A methionine sits beside a serine on one helix of the target, a periplasmic protein from Neisseriaceae. The site around it takes in a short strand and the hydrophobic stretch near the N terminus. The binder is a three-helix minibinder of 71 residues.

Target sequence: MNKKTALLAALALTAAVHTASAKDIKIQENSAGLDETLTQNLANTAVSMGVKEPLTIKKSGDGVSISGSNATRCNIKLNDGKIAGVSCK

Starting binder: SKEEEEKAIKEKIGKFKEVLEKAKKDMSKETKIDILNELLLFHIEVREKNPKLHEELRPILEEFIKEVEKA

Predicted complex (target, then binder):
């Protein structure tokens, strides 16, 4: 574990007083073909950025495009199953 | 309590600022991805614990995301 990873882990540990539980986000359409854990992470990310349920998740380039019942839309880039970038409008 | 949760959230924001300042000099692609994912998990946590505070903090959290992506 390098120094930067250990520093990030320490932050996560100190902030784990009450970890937010994973919620079942309502997904009306999901054509991205990703595993359940990653799908829920992406859905929670989009909701926290302002996308309203129910979600539509589509594969888009290197990642996914997530939209919902409101105007907010997020493009999320993935790298080896991890979020590499988030752009929401 | 709600006040304790708000205090903890604000302290964590300060810690993210410190981590970003220290990491700017040597932020590899892997470190950037790790920081981004931790920031996004925190973003989700704030919304779950205190949606009203989350709305106030959203612009700050979005600026952190932009700084990580630029670094």

All structures and outcomes here come from a prediction model, and no binding was measured. Each variant is built on the best design so far and compared with it.

## Variant 1

I33A + H54E sharply reduces predicted binding. Binder I33 had rested on target N79, K82 and A84, while H54 hydrogen-bonded to the backbone of target S48. The variant has no reliable docking position. Lost hydrophobic bulk or the new negative charge could be responsible.

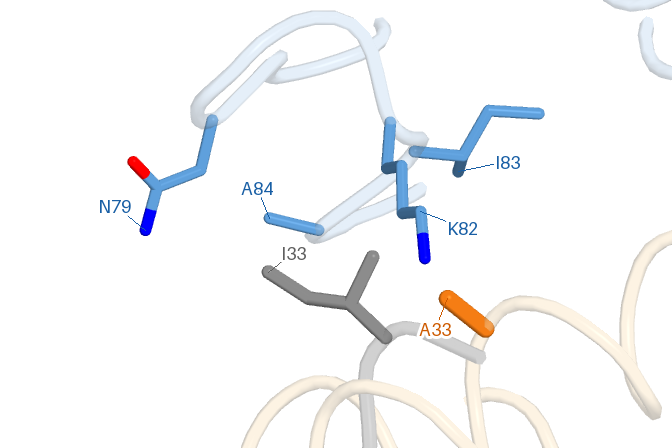
I33A near target N79, K82, I83 and A84, with the old side chain gray, the new one orange and target residues blue. Dashes in these pictures mark polar contacts in a single prediction; the text counts only contacts that most of the models share.

## Variant 2

L36P + K49Y is strongly disfavored by the calculation, which cannot place the binder with confidence. Binder L36 had covered target I83, A84 and G85, whereas K49 only grazed target H18. Proline is the likelier cause, since it tends to break helices, but the mutations are not tested separately.

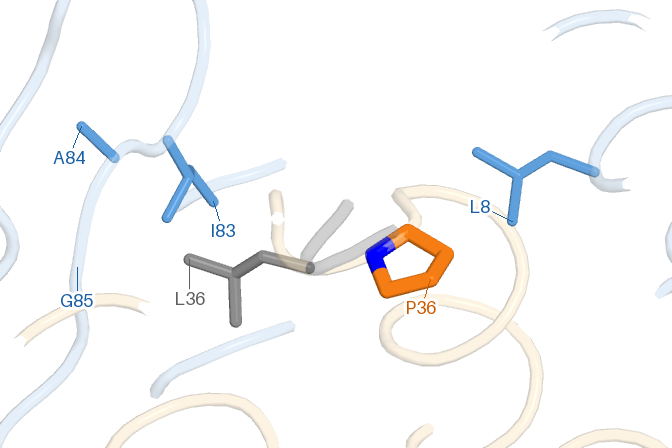
L36P, laid onto the earlier pose, with target L8, I83, A84 and G85.

## Variant 3

With N37I, computed binding falls steeply. Binder N37 had lain against target I83 and hydrogen-bonded to its backbone. Isoleucine has no amide to make that bond, which probably explains why the model no longer settles on a pose.

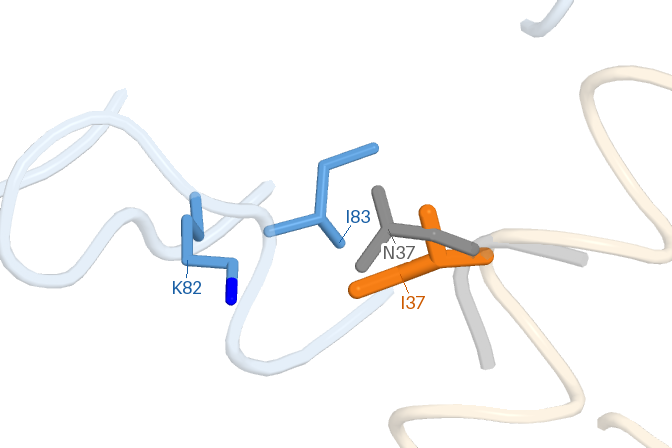
N37I beside target K82 and I83.

## Variant 4

H54F makes the modelled interaction stronger. Binder F54 stays against target S48 but gives up the histidine's hydrogen bond, suggesting that a nonpolar ring suits this spot. Elsewhere, binder D34 gains a salt bridge to target K4, while D26 loses its bond to the K4 backbone. H54F is carried forward.

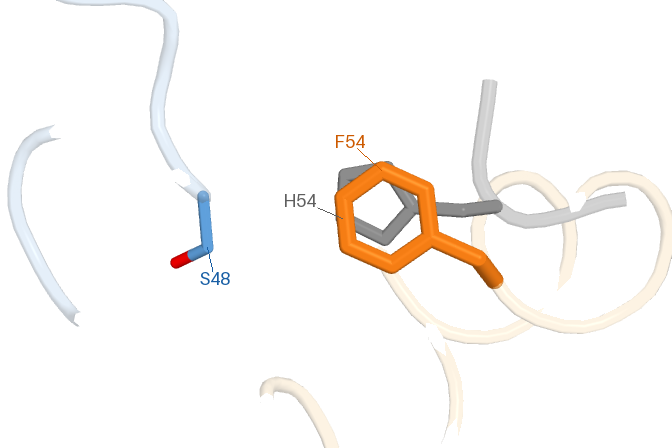
H54F next to target S48.

## Variant 5

N37I + F54T greatly weakens the modelled interaction and leaves the docking uncertain. The binder loses both the amide that bonds to target I83 and the ring over target S48. N37I already had a similar effect alone, so this says little about threonine at 54.

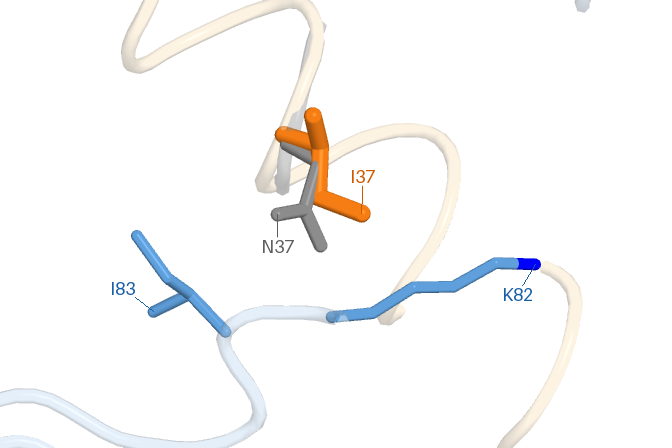
N37I, overlaid on the earlier pose, with target K82 and I83.

## Variant 6

Predicted binding is reduced by I33R + L41F. Binder R33 keeps the contact with target A84 but loses target K82, perhaps through repulsion between positive charges. Binder L41 had just brushed target N41, and F41 finds no consistent partner. Either mutation could account for the drop.

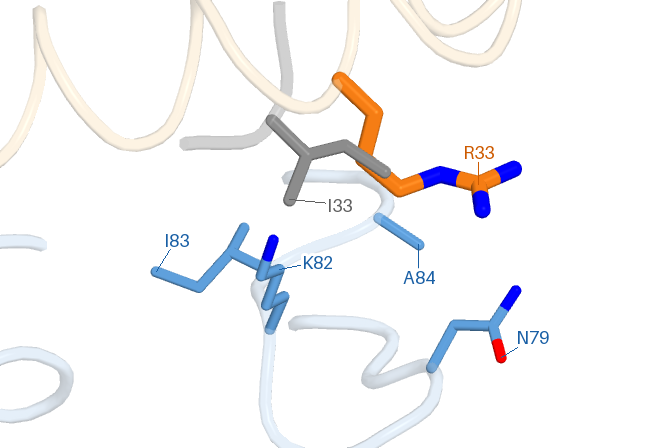
I33R among target N79, K82, I83 and A84.

## Variant 7

For N37L, computed binding goes far down, and no dependable pose emerges. Leucine is close to asparagine in size and shape but cannot hydrogen-bond to the backbone of target I83. Together with N37I, this points to the amide as the feature that matters.

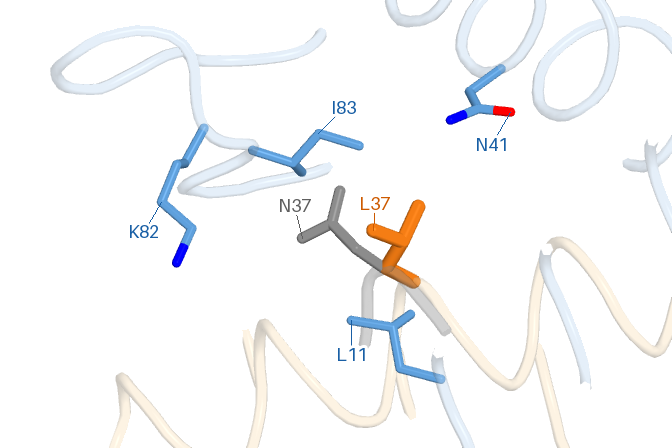
N37L with target L11, N41, K82 and I83.

## Variant 8

K22R + T31Q leaves predicted binding essentially unchanged. Binder R22 skims target L7 as the lysine did, while Q31 loses the threonine's contact with target K4. The salt bridge from binder D34 to K4 also goes, and binder H43 gains a hydrogen bond to target S48. These changes may offset each other, and neither mutation is kept.

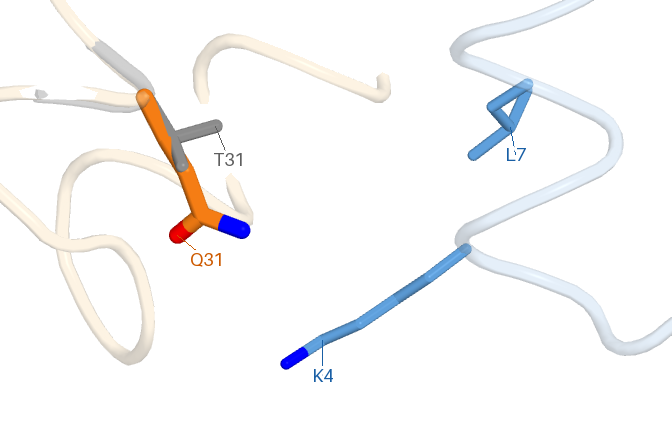
T31Q near target K4 and L7.

## Variant 9

K12N + I44A is strongly favored by the calculation. Binder N12 drops the lysine's contact with target T14, and binder A44 still touches target N44. New contacts appear nearby: binder H43 hydrogen-bonds to target S48, R47 reaches target I25, and L61 meets target M49. The smaller alanine may let the helices sit closer, though the credit cannot be divided between the mutations. Both are carried forward.

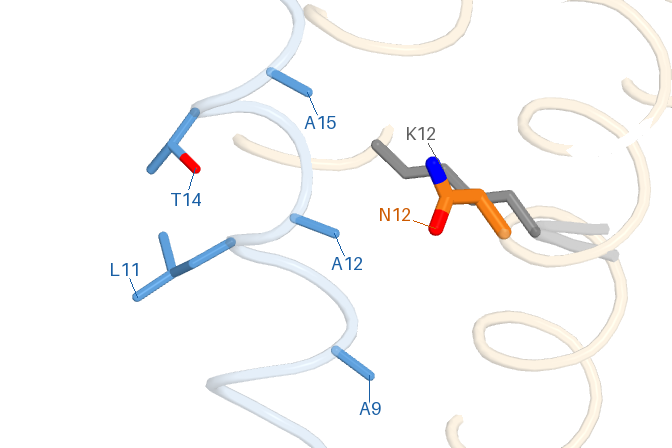
K12N with target A9, L11, A12, T14 and A15.

## Variant 10

E45Q makes no real difference to computed binding. Binder E45 had leaned on target A16, whereas Q45 only grazes target V17 and H18, and binder K49 picks up V17. The negative charge seems dispensable here. The best design so far keeps E45.

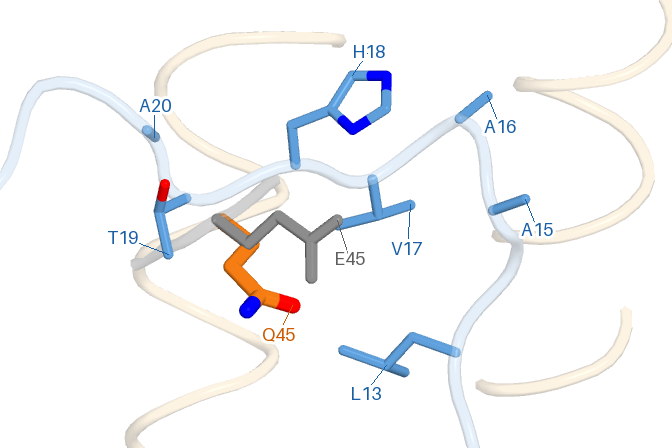
E45Q along the target stretch that includes A16, V17 and H18.

## Variant 11

The modelled interaction gets much weaker with R58Y. Binder R58 had hydrogen-bonded to the backbone of target S48, and the tyrosine lies against target M49 instead. The binder shifts, pulling H43 off target S48 and R47 off target I25. Arginine's long, flexible hydrogen-bond donor appears to help hold this end in place.

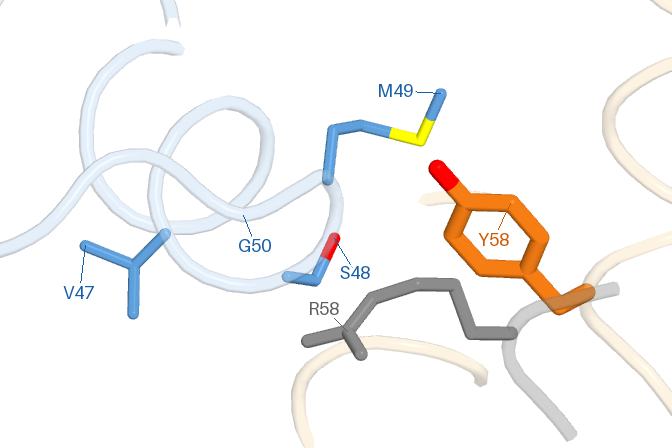
R58Y beside target V47, S48, M49 and G50.

## Variant 12

Predicted binding holds about level with I33L. Binder L33 still covers target A84, although its contact with target K82 and the salt bridge from binder D34 to K82 are lost. An aliphatic side chain of similar size seems sufficient. I33 is retained.

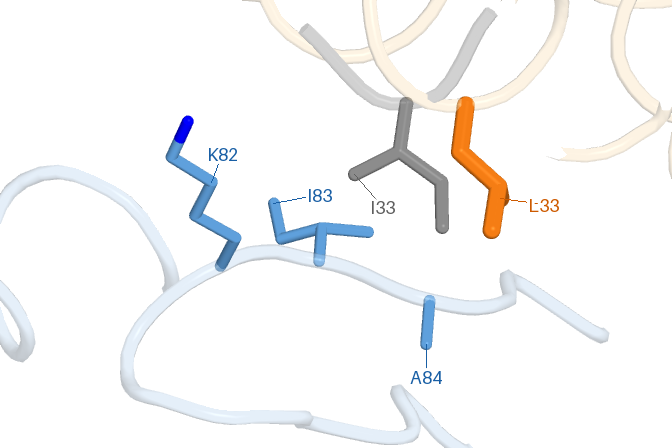
I33L against target K82, I83 and A84.

## Variant 13

Computed binding goes up with V19L + E48G. Binder V19 had no lasting contact in the best design so far, and the longer leucine reaches target L11. Binder E48 had touched target S21 but sat near the negative charge of target D24, and glycine removes both interactions. Added hydrophobic contact, relief of repulsion, or both may explain the gain. The pair is carried forward.

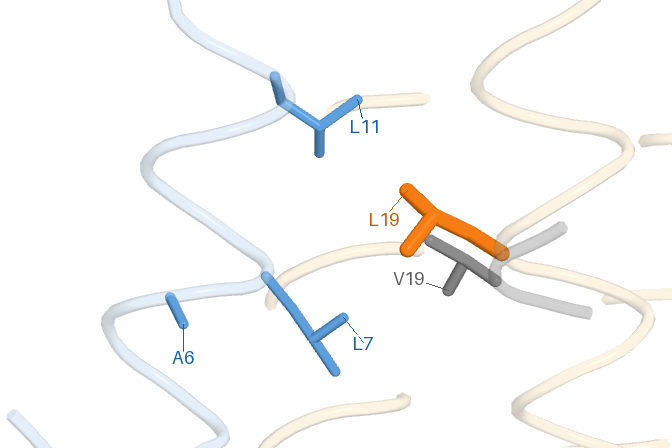
V19L near target A6, L7 and L11.

## Variant 14

L36D + E38Y brings a large drop in predicted binding, with no trustworthy placement of the binder. Binder L36 had only lightly touched target I83, and E38 had rested on target L11. Aspartate may be poorly tolerated beside that hydrophobic strand residue, or tyrosine may crowd L11.

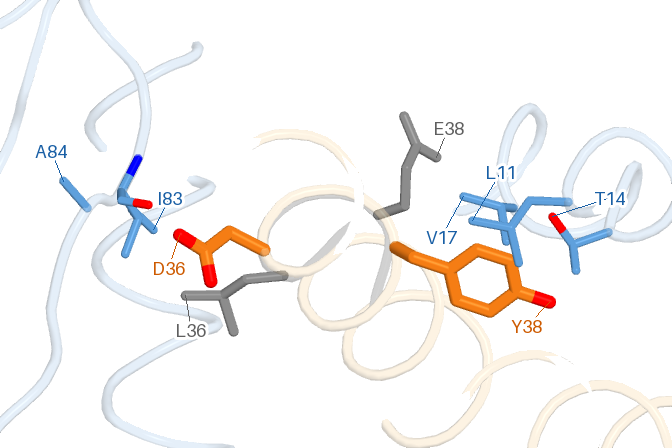
E38Y and L36D, laid onto the earlier pose, with target L11, T14, V17, I83 and A84.

## Variant 15

The calculation heavily disfavors D34M + N37F and yields no convincing pose. Methionine cannot make the salt bridges from binder D34 to target K4 and K82, and phenylalanine cannot make the bond from N37 to target I83. Given the other results at 37, that mutation could suffice, so the cost of D34M remains unknown.

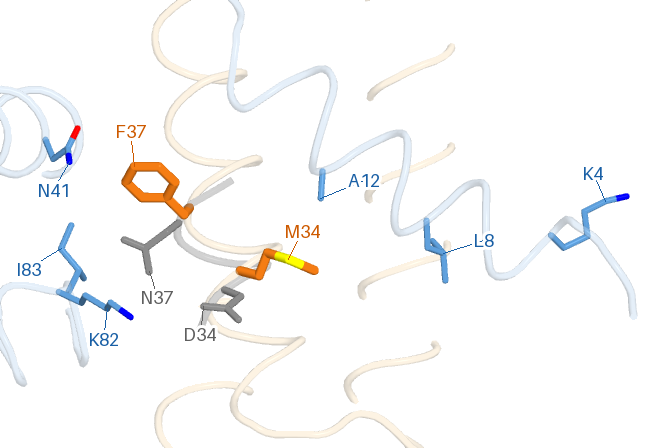
N37F and D34M with target K4, L8, K82 and I83.

## Variant 16

T31E weakens the modelled interaction. Binder T31 had been at the fringe of target K4 and L7, and E31 lies against K4 without forming a salt bridge. The contacts do not explain the loss. One possibility is that a further acid is unwelcome next to binder E30 and D34, which already pair with K4.

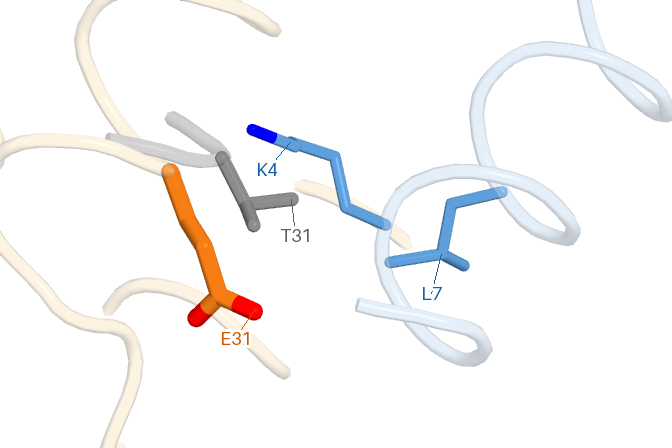
T31E close to target K4 and L7.

## Variant 17

With N12Q + D26G, computed binding goes down. Binder N12 had made only glancing contact with target L13 and T14, and neither D26 nor the two new residues engage the target consistently. Farther away, binder R47 loses target I25 and its hydrogen bond to target N44. The effect is presumably indirect, perhaps through a more flexible loop at G26.

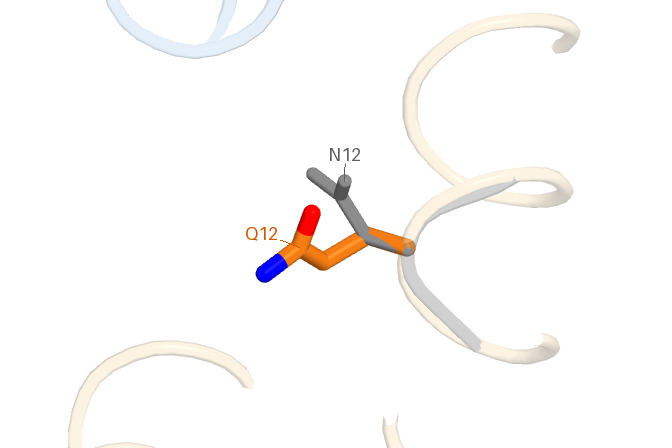
N12Q, with the old binder laid onto the new pose and no target residue near enough to draw.

## The resulting design

The best design overall is variant 13, carrying K12N + V19L + I44A + E48G + H54F. Its predicted binding is greatly improved over the start, and its interface is modelled with confidence.

Final binder: SKEEEEKAIKENIGKFKELLEKAKKDMSKETKIDILNELLLFHAEVRGKNPKLFEELRPILEEFIKEVEKA

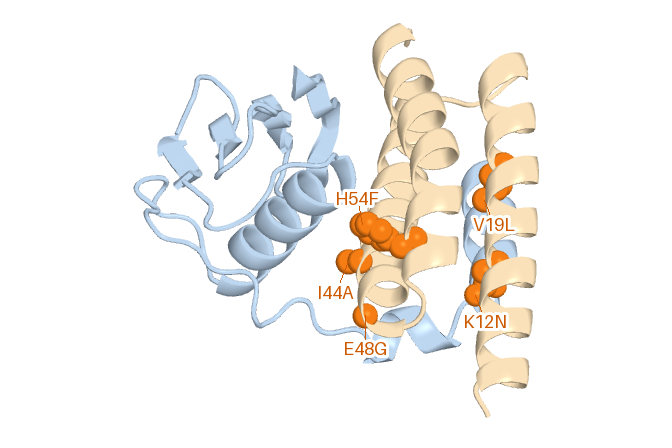
The final complex, with the target pale blue, the binder pale orange and side chains that differ from the start as orange spheres.

## What this target wants

At the target's strand, the predictions favor asparagine at binder 37, bonded to the I83 backbone, and isoleucine or leucine at 33 over A84. Binder E30 and D34 pair with target K4, and D34 also with K82, although their separate value is untested.

Around target S48 and M49, the predictions favor phenylalanine at binder 54 and arginine at 58, supported by H43, R47, L61 and I65. Alanine at 44 with asparagine at 12 is favored as a pair. So is leucine at 19, facing target L11, with glycine at 48 replacing the acid near target D24.

The clearest changes to avoid are a hydrophobic residue at 37, tyrosine at 58 and, less severely, glutamate at 31. Proline or aspartate at 36 and alanine or arginine at 33 are also suspect, but each was computed only alongside another mutation.